# Fitting a helical minibinder to translation initiation factor IF-3

The site on translation initiation factor IF-3 posed a mixed chemical problem. Nonpolar side chains on its strands lay near charged groups and a lysine-rich helix, so a binder had to cover greasy surface while accommodating charge. The starting design was a 79-residue, three-helix minibinder. Every structure and binding outcome described here was computed, and none was measured.

Target sequence, possibly a single domain: MQIKKNRINKSITAKEVRLVDQNGNMVGVVAIEQALESAQNVDLDLVEIVPDLTPPVCKILDYSKQKYDAKKKASEAKKKQKILTIKEIKLGPNIGDHDYETKLRQARDFLRHGHRIKITMKFRGRELINTEIGLEKLERLIKDTEDIAKVELAPKQEGNQYFLALIAK

Starting binder: NELREELREWRERKREVERRLKRAAMRLIIFDAKNGPGGMHSPEFQRMLKRYSDIYIDLMYVSYKVEDLEEELEEEENQ

The two are predicted to dock like this:
Amino acid sequence: MQIKKNRINKSITAKEVRLVDQNGNMVGVVAIEQALESAQNVDLDLVEIVPDLTPPVCKILDYSKQKYDAKKKASEAKKKQKILTIKEIKLGPNIGDHDYETKLRQARDFLRHGHRIKITMKFRGRELINTEIGLEKLERLIKDTEDIAKVELAPKQEGNQYFLALIAK
Amino acid sequence: NELREELREWRERKREVERRLKRAAMRLIIFDAKNGPGGMHSPEFQRMLKRYSDIYIDLMYVSYKVEDLEEELEEEENQ
């Protein structure tokens, strides 16, 4: 069984179809010519929604609007999700206590507001020799946020960087 | 890398919705085989048809989401 792009209007090859009208009512089996005329009379499209049946099910609907609504929904959800879901915080492996506390306060604030946070730690030059110091800072951050967050992605190395993801409880 | 991971997750979601649509189509085919042409007027057939249609709308949505992410990734790689 294969998923196929819907045929519409003149692209429908069946000689008879099971017609569903614009109100959602099953009309029954009609000739393709009658189904096309019915769609034209209400200035809508005839769409082959279930091609797998014989005769196939066709429905009278506004196909352009259906596509437009789906595209708009996809675009709006992506935009909202990006703004609200992931905040990045960069943490150096040799960060001092003052700067660490600043980063921790920022992380806790994002988590209290329901955001997911991504911690990025980049190692440079001599820092690559002893990455354990950096991992200790990431483990400290996990412990210092465990009251309001849980680990979504444990520290993971990708090249010269470590990544950590936290999500609010 | 984040964009690539999000694209992978949405592509997997798309495949899941495609599998759901296939199962919904099979339910309609089996019902049709058991009940004959008159069964298309039954409340059961209409409920299954609505379920099929709702899954197809979900497929359109996830397909456009995947397309949006693919376009965003191309833009990022071209800068």

Each step mutated the current lead, the best design so far, and was judged against it. Mutated residues always belong to the binder, and the partners they touch belong to the target.

## Step 1: Glu18 to Lys, Asp32 to Asn, Ile57 to Gln, Asp68 to Ser

In helix 1, Glu18 rested on Ile3 and Asp32 formed a salt bridge with Arg18. In helix 3, Ile57 grazed Gln66, and Asp68 brushed Ala74, Ser75 and Lys78.

The variant was predicted to bind worse. Lys18 gained a hydrogen bond to the Met1 backbone, but Asn32 held Arg18 by a hydrogen bond alone. Removing negative charge beside a basic surface may have outweighed the gain.

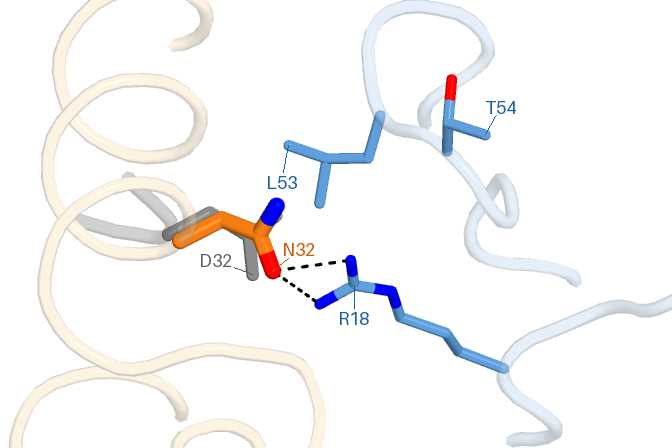
Asp32 to Asn near target Arg18, Leu53 and Thr54, with the old side chain gray, the new one orange and target residues blue. Each close-up shows one of several predicted models, with close polar atoms joined by dashes; some don't hold up in repeat predictions, and the text doesn't count them.

## Step 2: Glu2 to Leu, Leu28 to Phe, Met40 to Gln, Leu69 to Glu

Met40, in helix 2, lay across Arg18, Met26, Gly28 and Val29, while Leu28, in helix 1, covered Val50 and Leu53. Glu2 and Leu69 had no lasting partners.

This set came out behind in the prediction. Phe28 kept the same partners and Leu2 reached Phe110, His113 and His115, but Gln40 only skimmed its patch. A polar amide was probably a poor substitute for methionine on that largely nonpolar surface.

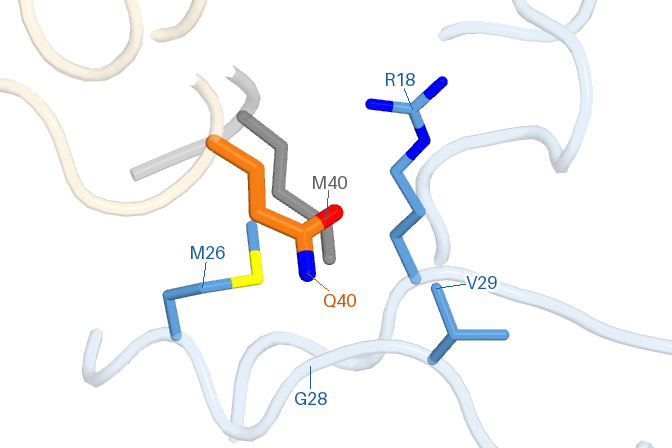
Met40 to Gln beside target Arg18, Met26, Gly28 and Val29.

## Step 3: Ala25 to Ile, Leu49 to Lys, Tyr56 to Arg, Ile57 to Ala

Along helix 3, Leu49 sat against Ile49 and Val57, Tyr56 hydrogen-bonded to Asn6, and Ile57 grazed Gln66. Ala25, in helix 1, lightly touched Met1 and Asp52.

The calculation strongly disfavored the combination and gave no reliable pose. Placing lysine's charge against nonpolar strand residues was a plausible cause, though no mutation was isolated.

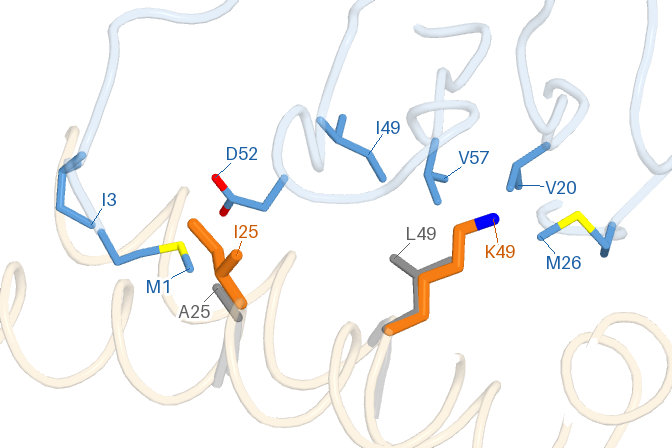
Leu49 to Lys and Ala25 to Ile, overlaid on the lead's pose near target Met1, Ile49, Asp52 and Val57.

## Step 4: Asn1 to Tyr, Glu2 to Trp, Tyr52 to Phe, Tyr64 to Met

Asn1 and Glu2 made no regular contact. In helix 3, Tyr52 leaned on Val50, and Tyr64 lay over Ala70 and Lys71.

Predicted binding was far weaker, and the binder could not be placed with confidence. Losing the flat ring of Tyr64 from the target's helix may have contributed.

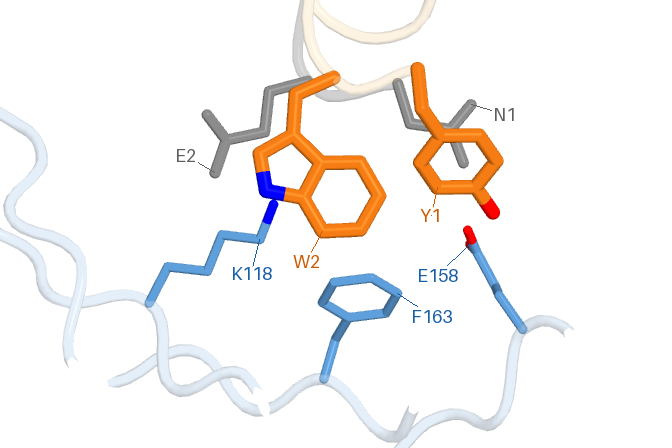
Glu2 to Trp and Asn1 to Tyr, overlaid on the lead's pose near target Lys118, Glu158 and Phe163.

## Step 5: Lys22 to Phe, Met40 to Tyr, His41 to Tyr, Tyr64 to Glu

Lys22, in helix 1, touched Met1. Met40 and His41 shared Met26 on the strand patch, and Tyr64 covered Ala70 and Lys71.

The variant fell far behind in the prediction, without a trustworthy pose. Adjacent tyrosines may have fitted the patch less well than a flexible methionine and a smaller histidine, and the ring at position 64 was gone again.

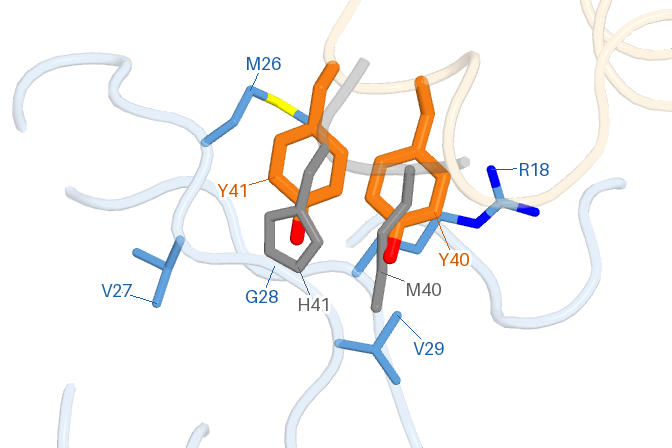
Met40 to Tyr and His41 to Tyr beside target Arg18, Met26, Gly28 and Val29.

## Step 6: Leu28 to Gln, Leu69 to Val

Leu28 bridged Val50 and Leu53, whereas Leu69, in helix 3, had no consistent partner.

The pair was predicted to bind more weakly. Gln28 retained Leu53 but let go of Val50, and Val69 stayed out of contact. Reduced nonpolar packing at position 28 was the likelier explanation.

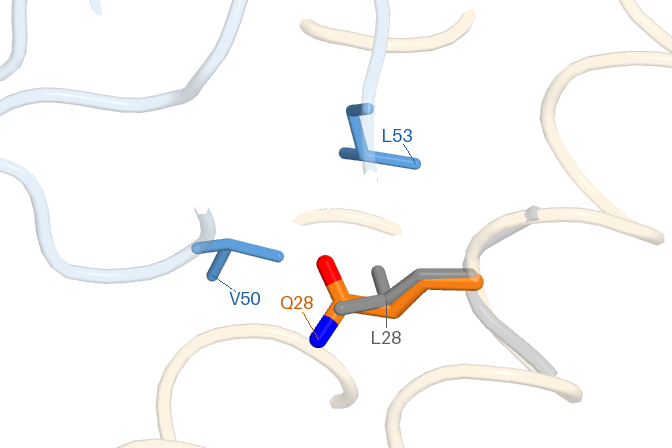
Leu28 to Gln beside target Val50 and Leu53.

## Step 7: Glu6 to Arg, Glu18 to Gln, Tyr56 to Ile, Glu72 to Ala

Glu6, in helix 1, brushed Gln81, and Glu72, in helix 3, brushed Lys82. Glu18 rested on Ile3, and Tyr56 hydrogen-bonded to Asn6.

The prediction was essentially unchanged, so the lead stayed. Ile56 traded Asn6 for packing against Ile49, Gln18 loosened from Ile3, and the binder's Met60 shifted from Ala70 to Tyr63. Gains and losses may have cancelled.

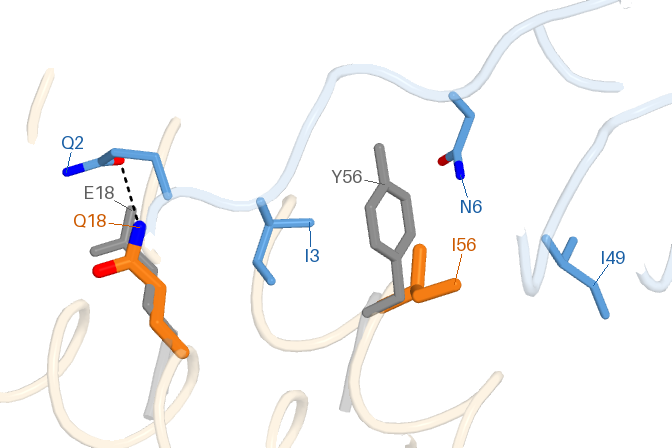
Tyr56 to Ile and Glu18 to Gln near target Gln2, Ile3, Asn6 and Ile49.

## Step 8: Glu18 to Phe, Ala25 to Thr, Phe45 to Asp, Leu49 to Arg

In helix 3, Phe45 covered Met26 and Leu53, and Leu49 covered Ile49 and Val57. Glu18 touched Ile3, while Ala25 skimmed Met1 and Asp52.

These mutations were heavily disfavored by the calculation, which settled on no dependable pose. Charges at positions 45 and 49 would probably have had to shed water against a surface offering little in return.

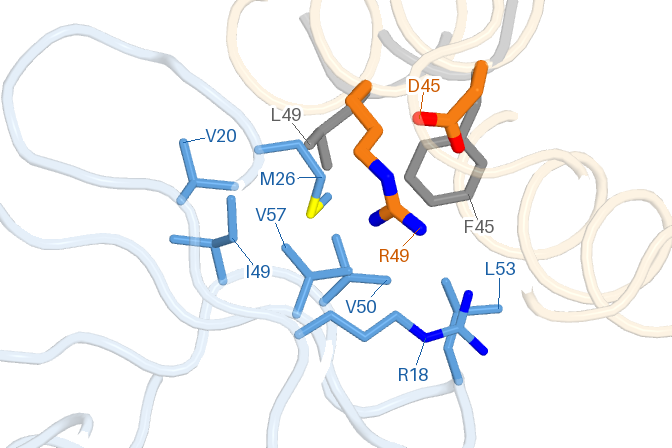
Leu49 to Arg and Phe45 to Asp, overlaid on the lead's pose near target Met26, Ile49, Leu53 and Val57.

## Step 9: Met26 to Trp, Met40 to Lys

The binder's Met26, in helix 1, had no stable contact. Met40 spanned the target's Arg18, Met26, Gly28 and Val29.

The variant was predicted to bind much worse, and its placement was uncertain. Lys40 would have brought positive charge close to Arg18, a likely penalty, although an effect of the tryptophan could not be excluded.

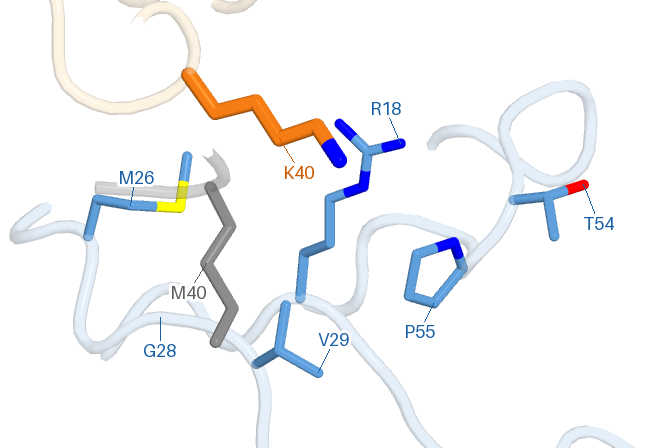
Met40 to Lys beside target Arg18, Met26, Gly28 and Val29.

## Step 10: Leu49 to Met, Tyr52 to Leu, Leu59 to Tyr, Tyr64 to Asp

All of these lay along helix 3: Leu49 on Ile49 and Val57, Tyr52 on Val50, Leu59 on Ile3, and Tyr64 on Ala70 and Lys71.

The design came out far behind in the prediction, with no credible pose. Methionine kept position 49 nonpolar, so either shape also mattered there or the damage came from elsewhere, such as the lost rings.

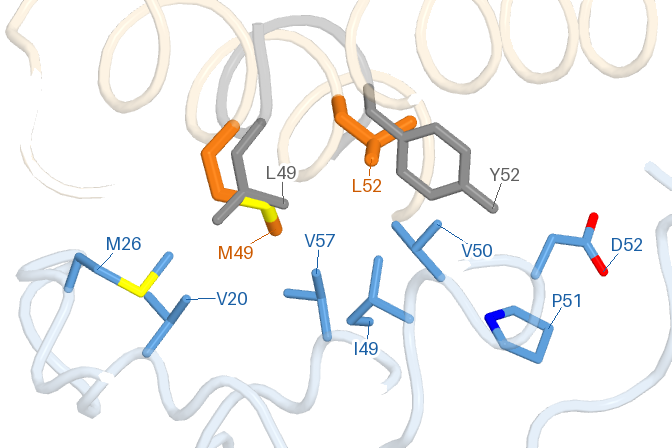
Leu49 to Met and Tyr52 to Leu near target Ile49, Val50 and Val57.

## Step 11: Asn1 to Arg, Glu2 to Met, Met40 to Val, Tyr64 to Trp

Asn1 and Glu2 lacked regular partners, while Met40 covered the strand patch and Tyr64 lay on Ala70 and Lys71.

The calculation strongly disfavored this set and left the pose unresolved. Valine may have been too short for the patch. Tryptophan preserved an aromatic ring at position 64, but a larger one, whose own effect could not be separated.

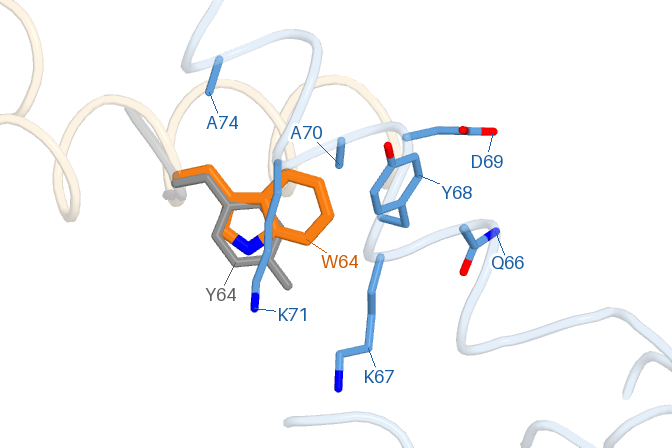
Tyr64 to Trp, overlaid on the lead's pose near target Lys67, Ala70, Lys71 and Ala74.

## Step 12: Tyr56 to Arg, Ile57 to Val

Tyr56 packed against Asn6 and hydrogen-bonded to it, and its neighbor Ile57 grazed Gln66.

The pair was predicted to bind more tightly and became the current lead. Arg56 kept the bond to Asn6 and also lay against Ile49, while Val57 still only brushed Gln66. The binder's Met60 gained Tyr63, and its Leu49 lost Ile49.

Arginine's long stem and polar tip plausibly combined what tyrosine and isoleucine had offered separately, though Val57 may have helped. Arg56 had also appeared in step 3, suggesting that its companions caused that loss.

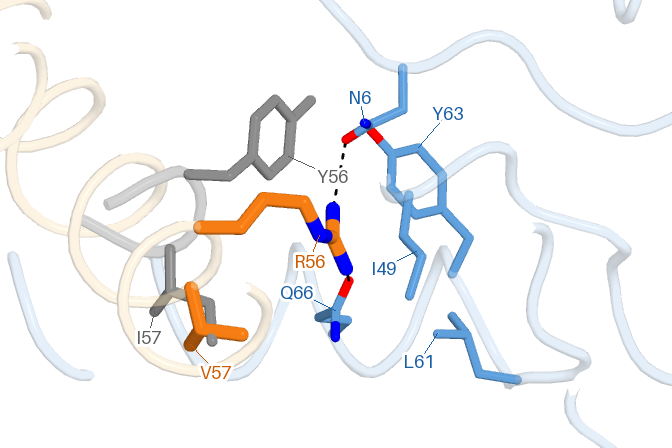
Tyr56 to Arg and Ile57 to Val near target Asn6, Ile49, Tyr63 and Gln66.

## Step 13: Met40 to Ala, Met60 to Tyr

Met40 still covered the strand patch. Met60, in helix 3, nestled among Tyr63, Gln66, Lys67 and Ala70.

The variant was predicted to bind far more weakly than the new lead and yielded no reliable pose. Alanine probably left the patch bare, and a rigid tyrosine may have fitted poorly where methionine could bend.

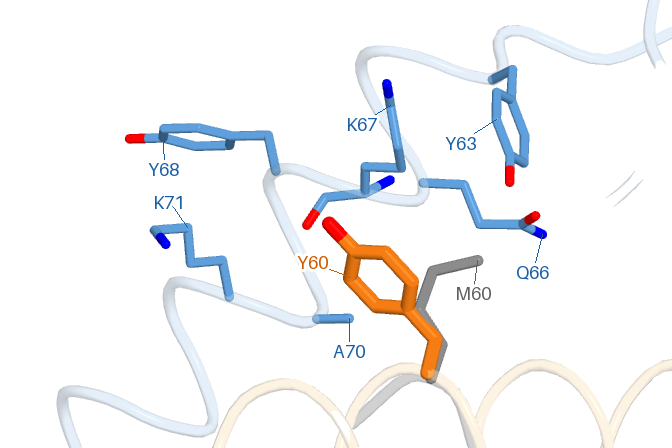
Met60 to Tyr, overlaid on the lead's pose near target Tyr63, Gln66, Lys67 and Ala70.

## Step 14: Asn1 to Leu, Ile29 to Lys, His41 to Thr, Met60 to Gln

Ile29, in helix 1, sat on Asp52 and Leu53, and His41 now only skimmed Met26, Val27 and Gly28. Met60 lay along the target's helix, while Asn1 had no steady partner.

This set came out well behind in the prediction. Lys29 lost Leu53 and formed no salt bridge with Asp52, and Gln60 kept only Ala70. Thinner nonpolar packing at both sites was the probable cost.

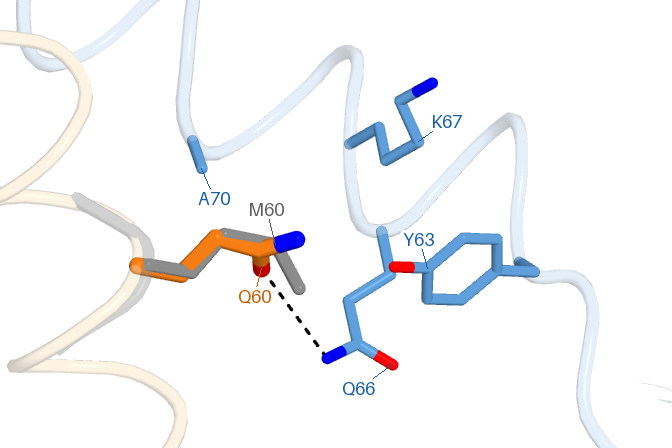
Met60 to Gln beside target Tyr63, Gln66, Lys67 and Ala70.

## Step 15: Glu6 to Gln, Trp10 to Phe, Tyr52 to Phe, Lys65 to Ala

In the current lead, Glu6 and Trp10 of helix 1 had no persistent contacts. Tyr52 rested on Val50 and hydrogen-bonded to the Ile49 backbone, and Lys65, in helix 3, brushed Ala74, Ala77 and Lys78.

The calculation favored this variant, which became the lead. Gln6 hydrogen-bonded to Gln81 and the Lys78 backbone, and Phe10 settled against Ala77, Lys78 and Gln81. Phe52 gave up the hydrogen bond but kept Val50. Ala65 packed against Ala74 and Lys78, and the binder's Asp58 gained a salt bridge with Lys73.

Smaller side chains and one less positive charge may have let the binder approach the lysine-rich helix more closely, though no single mutation could be credited.

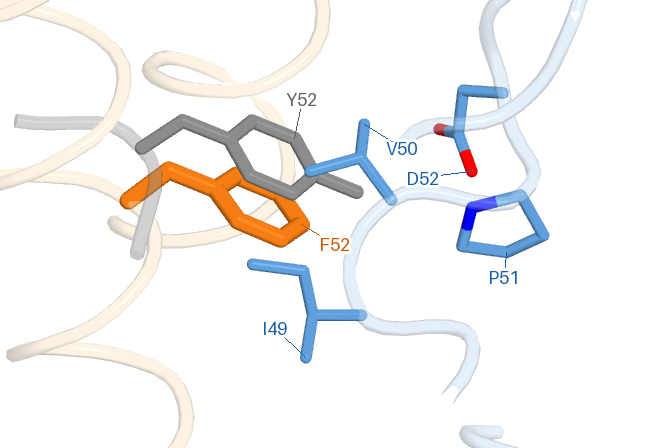
Tyr52 to Phe beside target Ile49, Val50, Pro51 and Asp52.

## The final design

The best design carried the mutations of steps 12 and 15. It was predicted to bind far better than the start, with a confidently modelled interface.

Final binder: NELREQLREFRERKREVERRLKRAAMRLIIFDAKNGPGGMHSPEFQRMLKRFSDIRVDLMYVSYAVEDLEEELEEEENQ

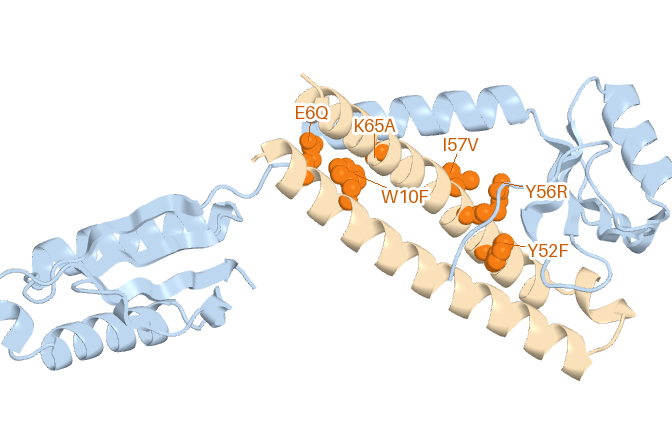
The final complex, with the target pale blue, the binder pale orange and side chains that differ from the start as orange spheres.

## What this target wants from a binder

The predictions favored nonpolar cover for the target's strands and neighboring loop: binder Met40 over Met26, Gly28 and Val29, with Leu28, Ile29, Phe45, Leu49 and Phe52 over Val50, Leu53 and Val57. Along the target's helix, they favored keeping binder Met60, Tyr61 and Tyr64, joined by Phe10 and a small Ala65.

Polar groups were favored where they had partners. Binder Arg56 bonded to target Asn6 and Gln66, and binder Gln6 to target Gln81. Acidic binder residues met basic target ones: Asp32 with Arg18, Glu9 with Arg116, Asp58 with Lys73, and Asp68 and Glu72 with Lys78.

The predictions argued against polar or charged replacements at binder positions 28, 29, 45, 49 and 60. Every variant that replaced Met40, Leu49, Met60 or Tyr64 fell behind, even with nonpolar substitutes. Because mutations always came in groups, these preferences remained inferences.